Side-chain changes in a nanobody against Selenoprotein M

The target was Selenoprotein M from Polyphaga: MKAYLVSVLFVLIIHSSTSDQSKSIVRARVDSCAGCQLNRLAEVRAFIYEDIPKYENVEWKKIQGHPPELIFFNEADEEVERHLLEKLNRQACNKLLEKRGFKLKDSNEIGKEL

The starting nanobody, numbered sequentially along its chain, was: EVQLVESGGGVVQPGGSLRLSCAASGFTIRLSNMYWYRQAAGIERELIAAISLRGRTGYVDSVKGRFTISRDNSENTMYLQMNSLRAEDTGLYYCARPRKLISRARPLESEIDSWGQGTLVTVSS

In silico complex, binder last:
Amino acid sequence: MKAYLVSVLFVLIIHSSTSDQSKSIVRARVDSCAGCQLNRLAEVRAFIYEDIPKYENVEWKKIQGHPPELIFFNEADEEVERHLLEKLNRQACNKLLEKRGFKLKDSNEIGKEL
Amino acid sequence: EVQLVESGGGVVQPGGSLRLSCAASGFTIRLSNMYWYRQAAGIERELIAAISLRGRTGYVDSVKGRFTISRDNSENTMYLQMNSLRAEDTGLYYCARPRKLISRARPLESEIDSWGQGTLVTVSS
């Protein structure tokens, strides 16, 4: 009887922690090589080279020989999601960030005087 | 391959309206500053309107209050709504994309990597 209650509490804690992971995402990192495998993936390469620099709190970590992956982290700097990008097009890659609320960098001066 | 295609130009009377379109391909328009330029005969191409990644807009004084820049990210298209048109608005209208992220309001022309072919607007009575 007590052993089951402890087991249920552990399962509930794990489920609650898992449920909160996507809501607590604060940063992302793309891991990939700079050329090699990436050169065969034109849309993913364009996402990494041209689009990633335009997001707040997203960085590219260049790792020799690494297939392109997008990793999401919570405030405790724990990995909470990991996505292989190899089969995605450029729009799908950007949607992963957009669905998780990542903001674009701002050109502050445009809203003022030209 | 990046391409920008302007359309919507034509002949209108003073006081009339036109809406220009700039269809983009080869990149996601949401992820770029975008600009409208115009060129009257015998004059250098001039910046007239800008829109930032986050949708902030800017206009030169000569068009402020009459022109509205906007975009539809689902159509990958930018627009210029031109109202209260004047003879001075006659010219060839271009959309432009910068090479990289630019924080300044006005890009240097060397920072523009893509131009459309232009669409002609003629304001005449």

All structures and binding outcomes here were computed, and none was checked by experiment.

The first design, F27Y with A50E, ranked far lower than the starting nanobody, which remained the template. Binder F27 had only grazed target R90, whereas A50 in CDR2 had rested against target I110 and L114. The variant could not be placed reliably, but a charged glutamate probably suited those hydrophobic neighbors poorly.

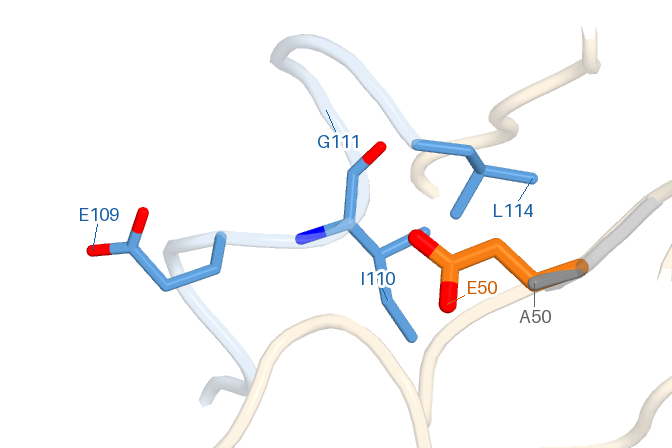
A50E laid onto the template's pose, with the old side chain gray, the new one orange, and target E109, I110, G111 and L114 blue. In every panel, a dashed line is a polar contact in that particular model; only those that persist from model to model count as bonds in the text.

R54K with L101P ranked lower than the template. Binder R54 had lain against target L104 and D106, near the like-charged K103, and binder L101 against target K105. No dependable pose emerged. Lysine kept the positive charge, while proline may have constrained CDR3.

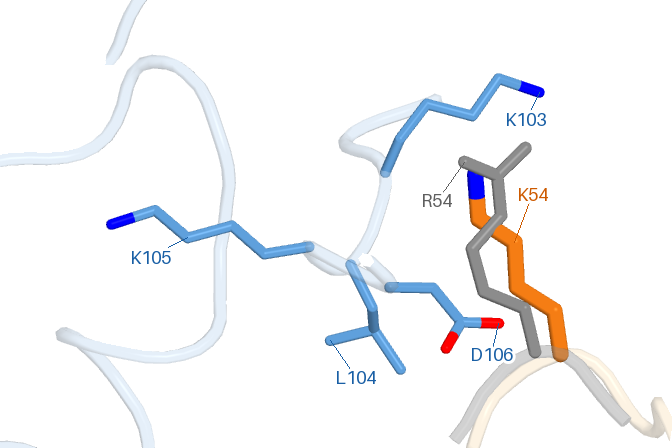
R54K beside target K103, L104, K105 and D106.

Pairing R30K with T57G lowered the rank. Binder R30 had formed a salt bridge with target E98 and touched L104, while binder T57 had skimmed target I110 and G111. The new geometry was uncertain, leaving lysine's shorter reach and glycine's flexibility as possible causes.

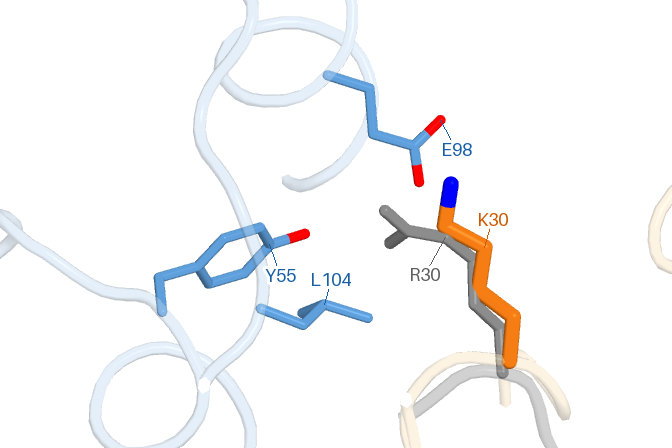
R30K with target Y55, E98 and L104.

The design carrying L53D and R54N ranked lower and had no trustworthy pose. Both original side chains had leaned on target L104, with binder L53 also meeting target K54. Shorter, polar replacements would plausibly cover that leucine less well.

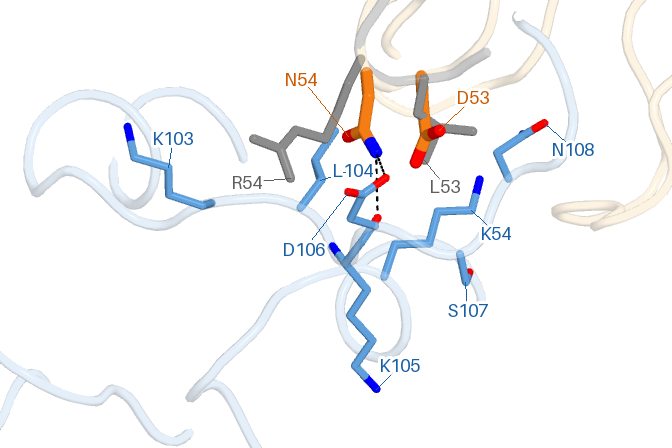
L53D and R54N near target K54, L104 and D106.

L31F and N33F together ranked lower. Binder L31 in CDR1 had nestled among target D51, Y55 and L104, with a backbone hydrogen bond to K54, while binder N33 had hardly reached target I110. Two aromatic rings may have crowded the loop, though no reliable structure showed this.

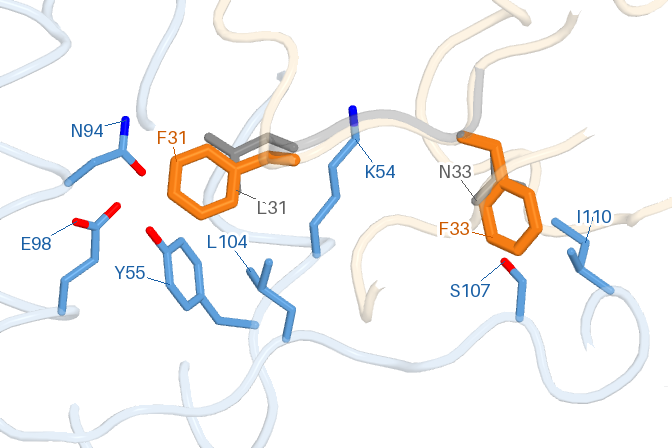
L31F and N33F laid onto the template's pose, near target K54, Y55, L104 and I110.

With R56F and A105W, the design ranked far lower. Binder R56 had made a salt bridge to target D106, and binder A105 had sat against target E109. The pose was unresolved, but phenylalanine could not supply the charge, and tryptophan may have been too bulky.

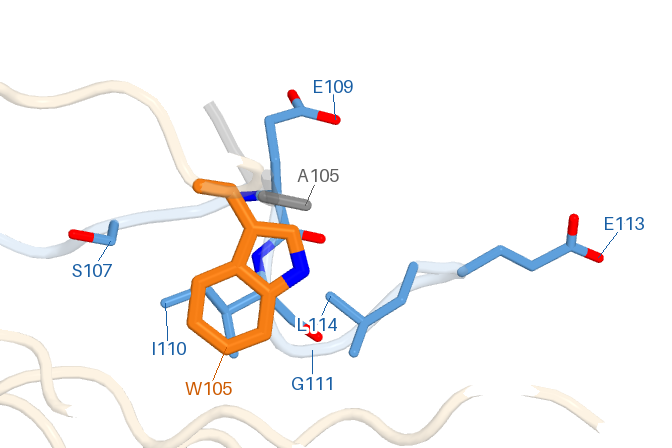
A105W laid onto the template's pose, among target E109, I110 and E113.

S32D plus R106F ranked far lower. Binder S32 had brushed target K54, and binder R106 had lain against target L114 and hydrogen-bonded to its backbone. A phenylalanine side chain could not donate that bond, although without a credible pose neither mutation could be singled out.

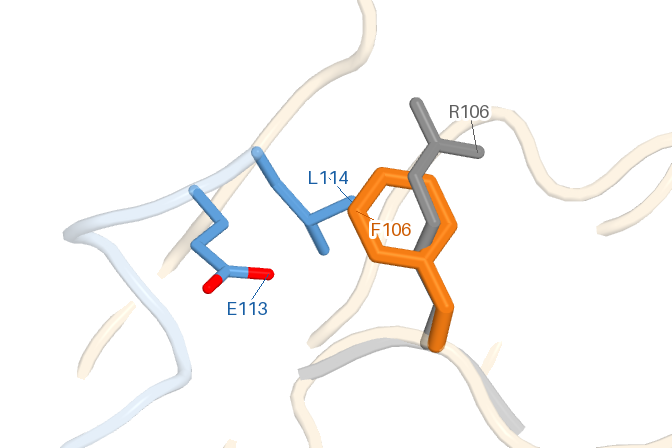
R106F beside target E113 and L114.

Combining L31I with R54H gave a lower rank. Both original residues had contacted target L104, and the new contacts could not be established. Isoleucine, branching closer to the backbone, may have fitted less well despite being hydrophobic, and histidine lacked arginine's reach.

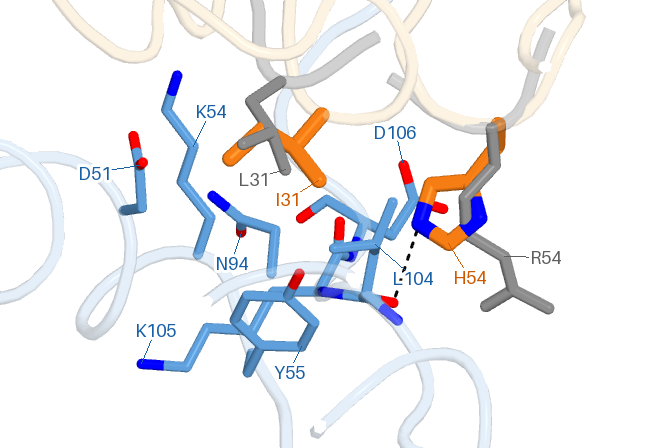
L31I and R54H with target D51, Y55, L104 and D106.

F27Y with N33F ranked far lower and yielded no convincing pose. The original residues had made only glancing contact with target R90 and I110, respectively, so the contacts did not explain so large a drop.

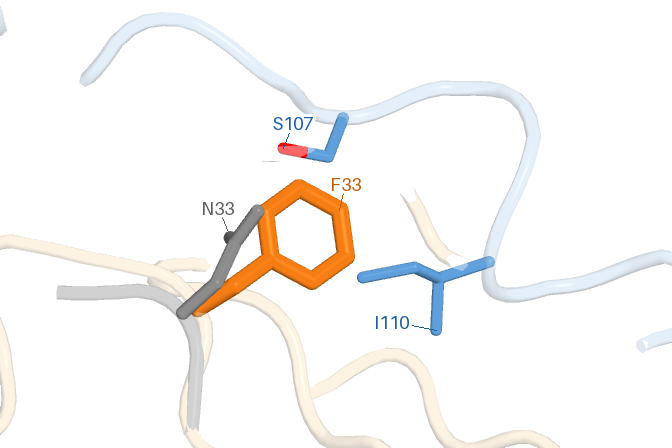
N33F laid onto the template's pose, near target S107 and I110.

T28L with Y59R ranked far higher and became the template. Binder T28 had lacked a steady partner, whereas leucine lightly touched target R90, Q91 and N94. Binder R59, like the tyrosine before it, only grazed target L114. Elsewhere, binder R97 gained a salt bridge to target E50, despite nearing the positive K54, and binder R99 settled against E50 too. Binder R30 lost its packing on target E98 and L104. The gain may have come from a shift that engaged CDR3 with E50, but neither mutation was tested alone.

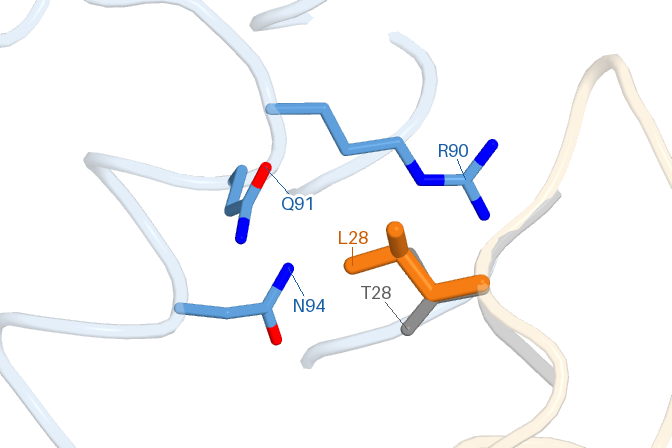
T28L near target R90, Q91 and N94.

On this template, L31F with A105P ranked far lower. Binder L31 had still occupied its site among target D51, Y55 and L104, and binder A105 had touched target E109. The variant's placement was uncertain; the larger ring or proline's restricted backbone could have disturbed the fit.

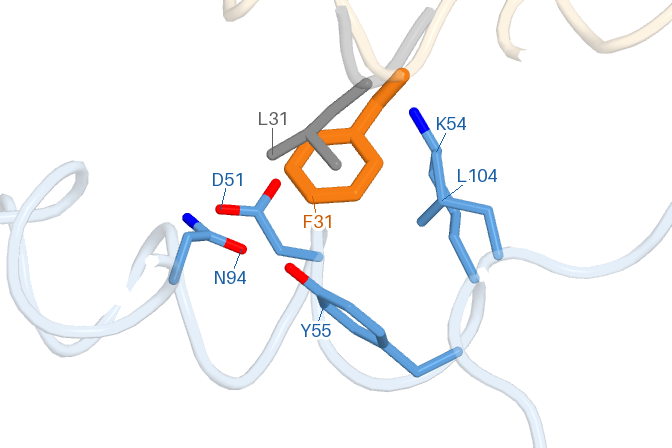
L31F among target D51, K54, Y55 and L104.

N33L with T57K ranked higher, and both were carried into the template. Binder position 33 exchanged a hydrogen bond to target S107 for packing against N108. Binder K57 remained peripheral, brushing target I110, G111 and now L114. Binder G26 gained a backbone hydrogen bond to target R90, binder R30 regained packing on target E98, and binder R54 bonded to the backbone of target L104 and left the vicinity of K103. Binder S52 and R54 lost hydrogen bonds to target D106. Leucine may have fitted where the earlier phenylalanine was too large, although its contribution was not isolated.

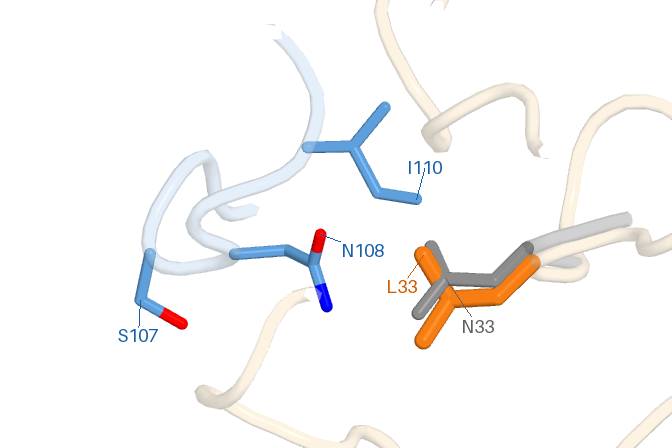
N33L beside target S107, N108 and I110.

The G26D and R56G design ranked far lower than the new template. Glycine at binder position 56 gave up the salt bridge to target D106 and hydrogen bonds to the backbone of N108 and I110. Binder position 26 lost its backbone bond to target R90, and binder L33 and I102 lost their hold on target N108. The arginine had probably helped to anchor this target loop.

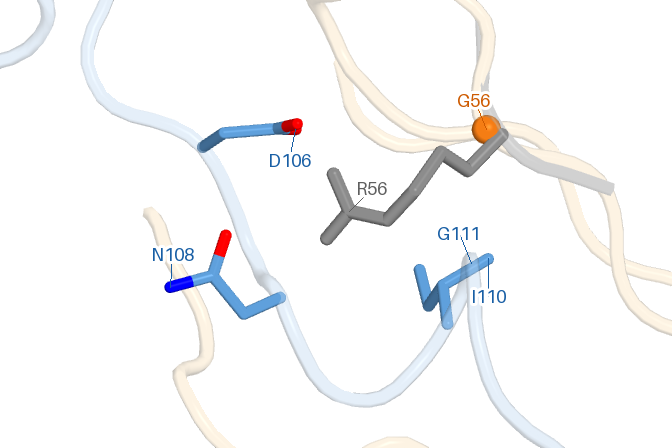
R56G with target D106, N108, I110 and G111.

S103T and A105H brought a far lower rank. Binder S103 had shared a backbone-to-backbone hydrogen bond with target E109, whereas threonine merely skimmed S107 and N108. Histidine at binder position 105 kept alanine's contacts with target E109 and E113 but lost I110. CDR1 also lost contacts with target R90, N94 and E98. Added bulk may have displaced the binder, and new contacts with target L114 evidently did not compensate.

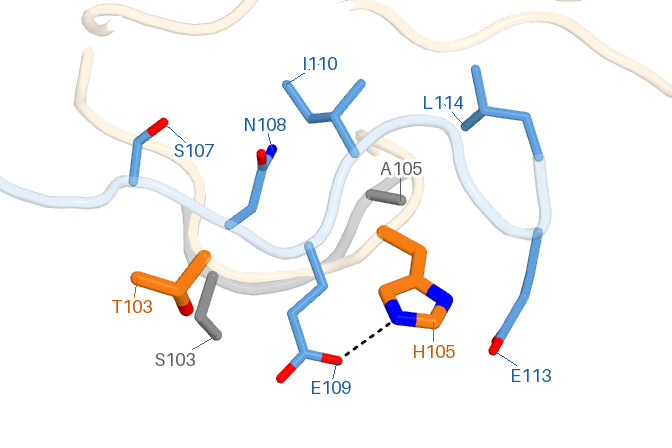
S103T and A105H near target N108, E109, I110 and E113.

L31F with A105P, repeated on the current template, again ranked far lower and could not be positioned with confidence. Binder L31 had retained its partners, and binder A105 had by now fitted against target E109, I110 and E113. At least one of these sites seemed sensitive to shape.

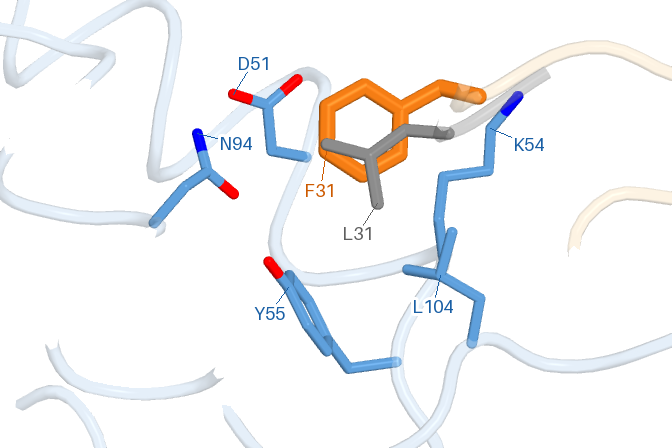
L31F with target D51, Y55, N94 and L104.

R30S with the reversion L33N ranked lower. Serine lost the salt bridge to target E98 and only brushed L104, while asparagine traded packing on target N108 for its earlier bond to S107. Binder S52 and R56 gained contacts with target D106 but lost, respectively, packing on I110 and a bond to N108. Losing the charge pair plausibly contributed.

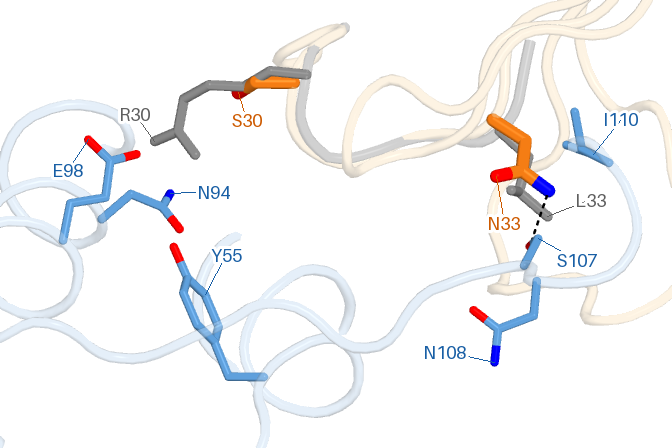
R30S and L33N near target E98, S107 and N108.

G58A with L101P ranked far lower. Binder A58 gained packing against target L114, but proline lost the leucine's contacts with target K54 and K105. The salt bridge from binder R97 to target E50 also disappeared, as did contact between binder L31 and target Y55. Proline may have reshaped CDR3, consistent with the earlier design containing it.

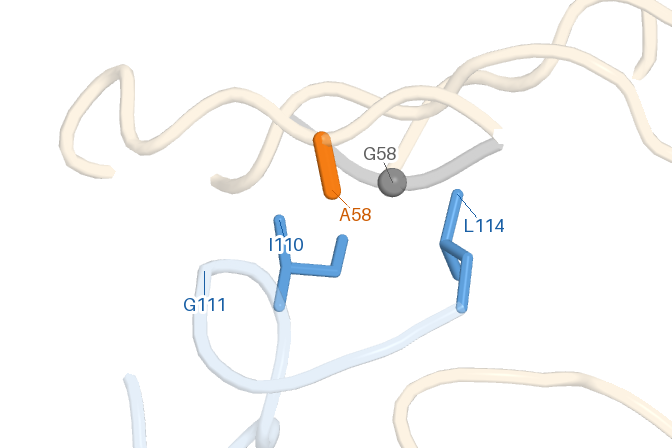
G58A beside target I110, G111 and L114.

The best design overall carried T28L, N33L, T57K and Y59R. It ranked far higher than the start, with a moderately confident predicted interface.

Its sequence was: EVQLVESGGGVVQPGGSLRLSCAASGFLIRLSLMYWYRQAAGIERELIAAISLRGRKGRVDSVKGRFTISRDNSENTMYLQMNSLRAEDTGLYYCARPRKLISRARPLESEIDSWGQGTLVTVSS

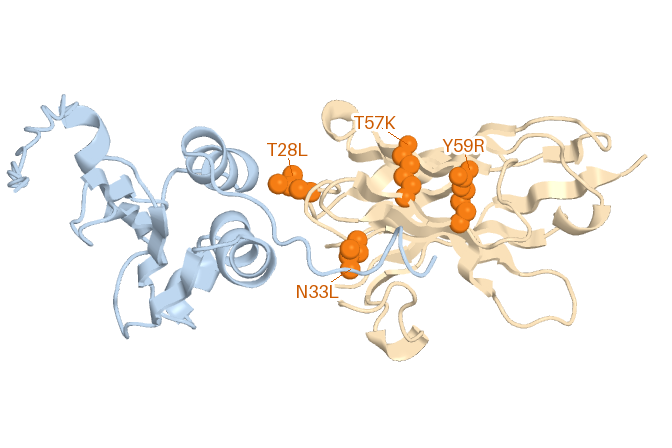
The final complex, with the target pale blue, the binder pale orange and the side chains that differ from the start as orange spheres.

The predictions favored a binder that met the target's acidic residues with arginines: R30 at target E98, R56 at target D106, and R97 and R99 at target E50. They also favored leucines at binder positions 31, 53 and 101, around target K54, Y55, L104 and K105. Leucines at 28 and 33, against target N94 and N108, belonged to the favored set, although their effects were not separated from those of R59 and K57.

Small residues were preferred where the binder approached closely, with A50 and A105 against target I110, and G26 and S103 making backbone hydrogen bonds. Bearing in mind that mutations came in pairs, the predictions argued against aromatic rings at binder positions 31, 33 and 105, negative charge at 50 and 53, proline at 101 and 105, and replacing the arginines at 30, 54, 56 and 106.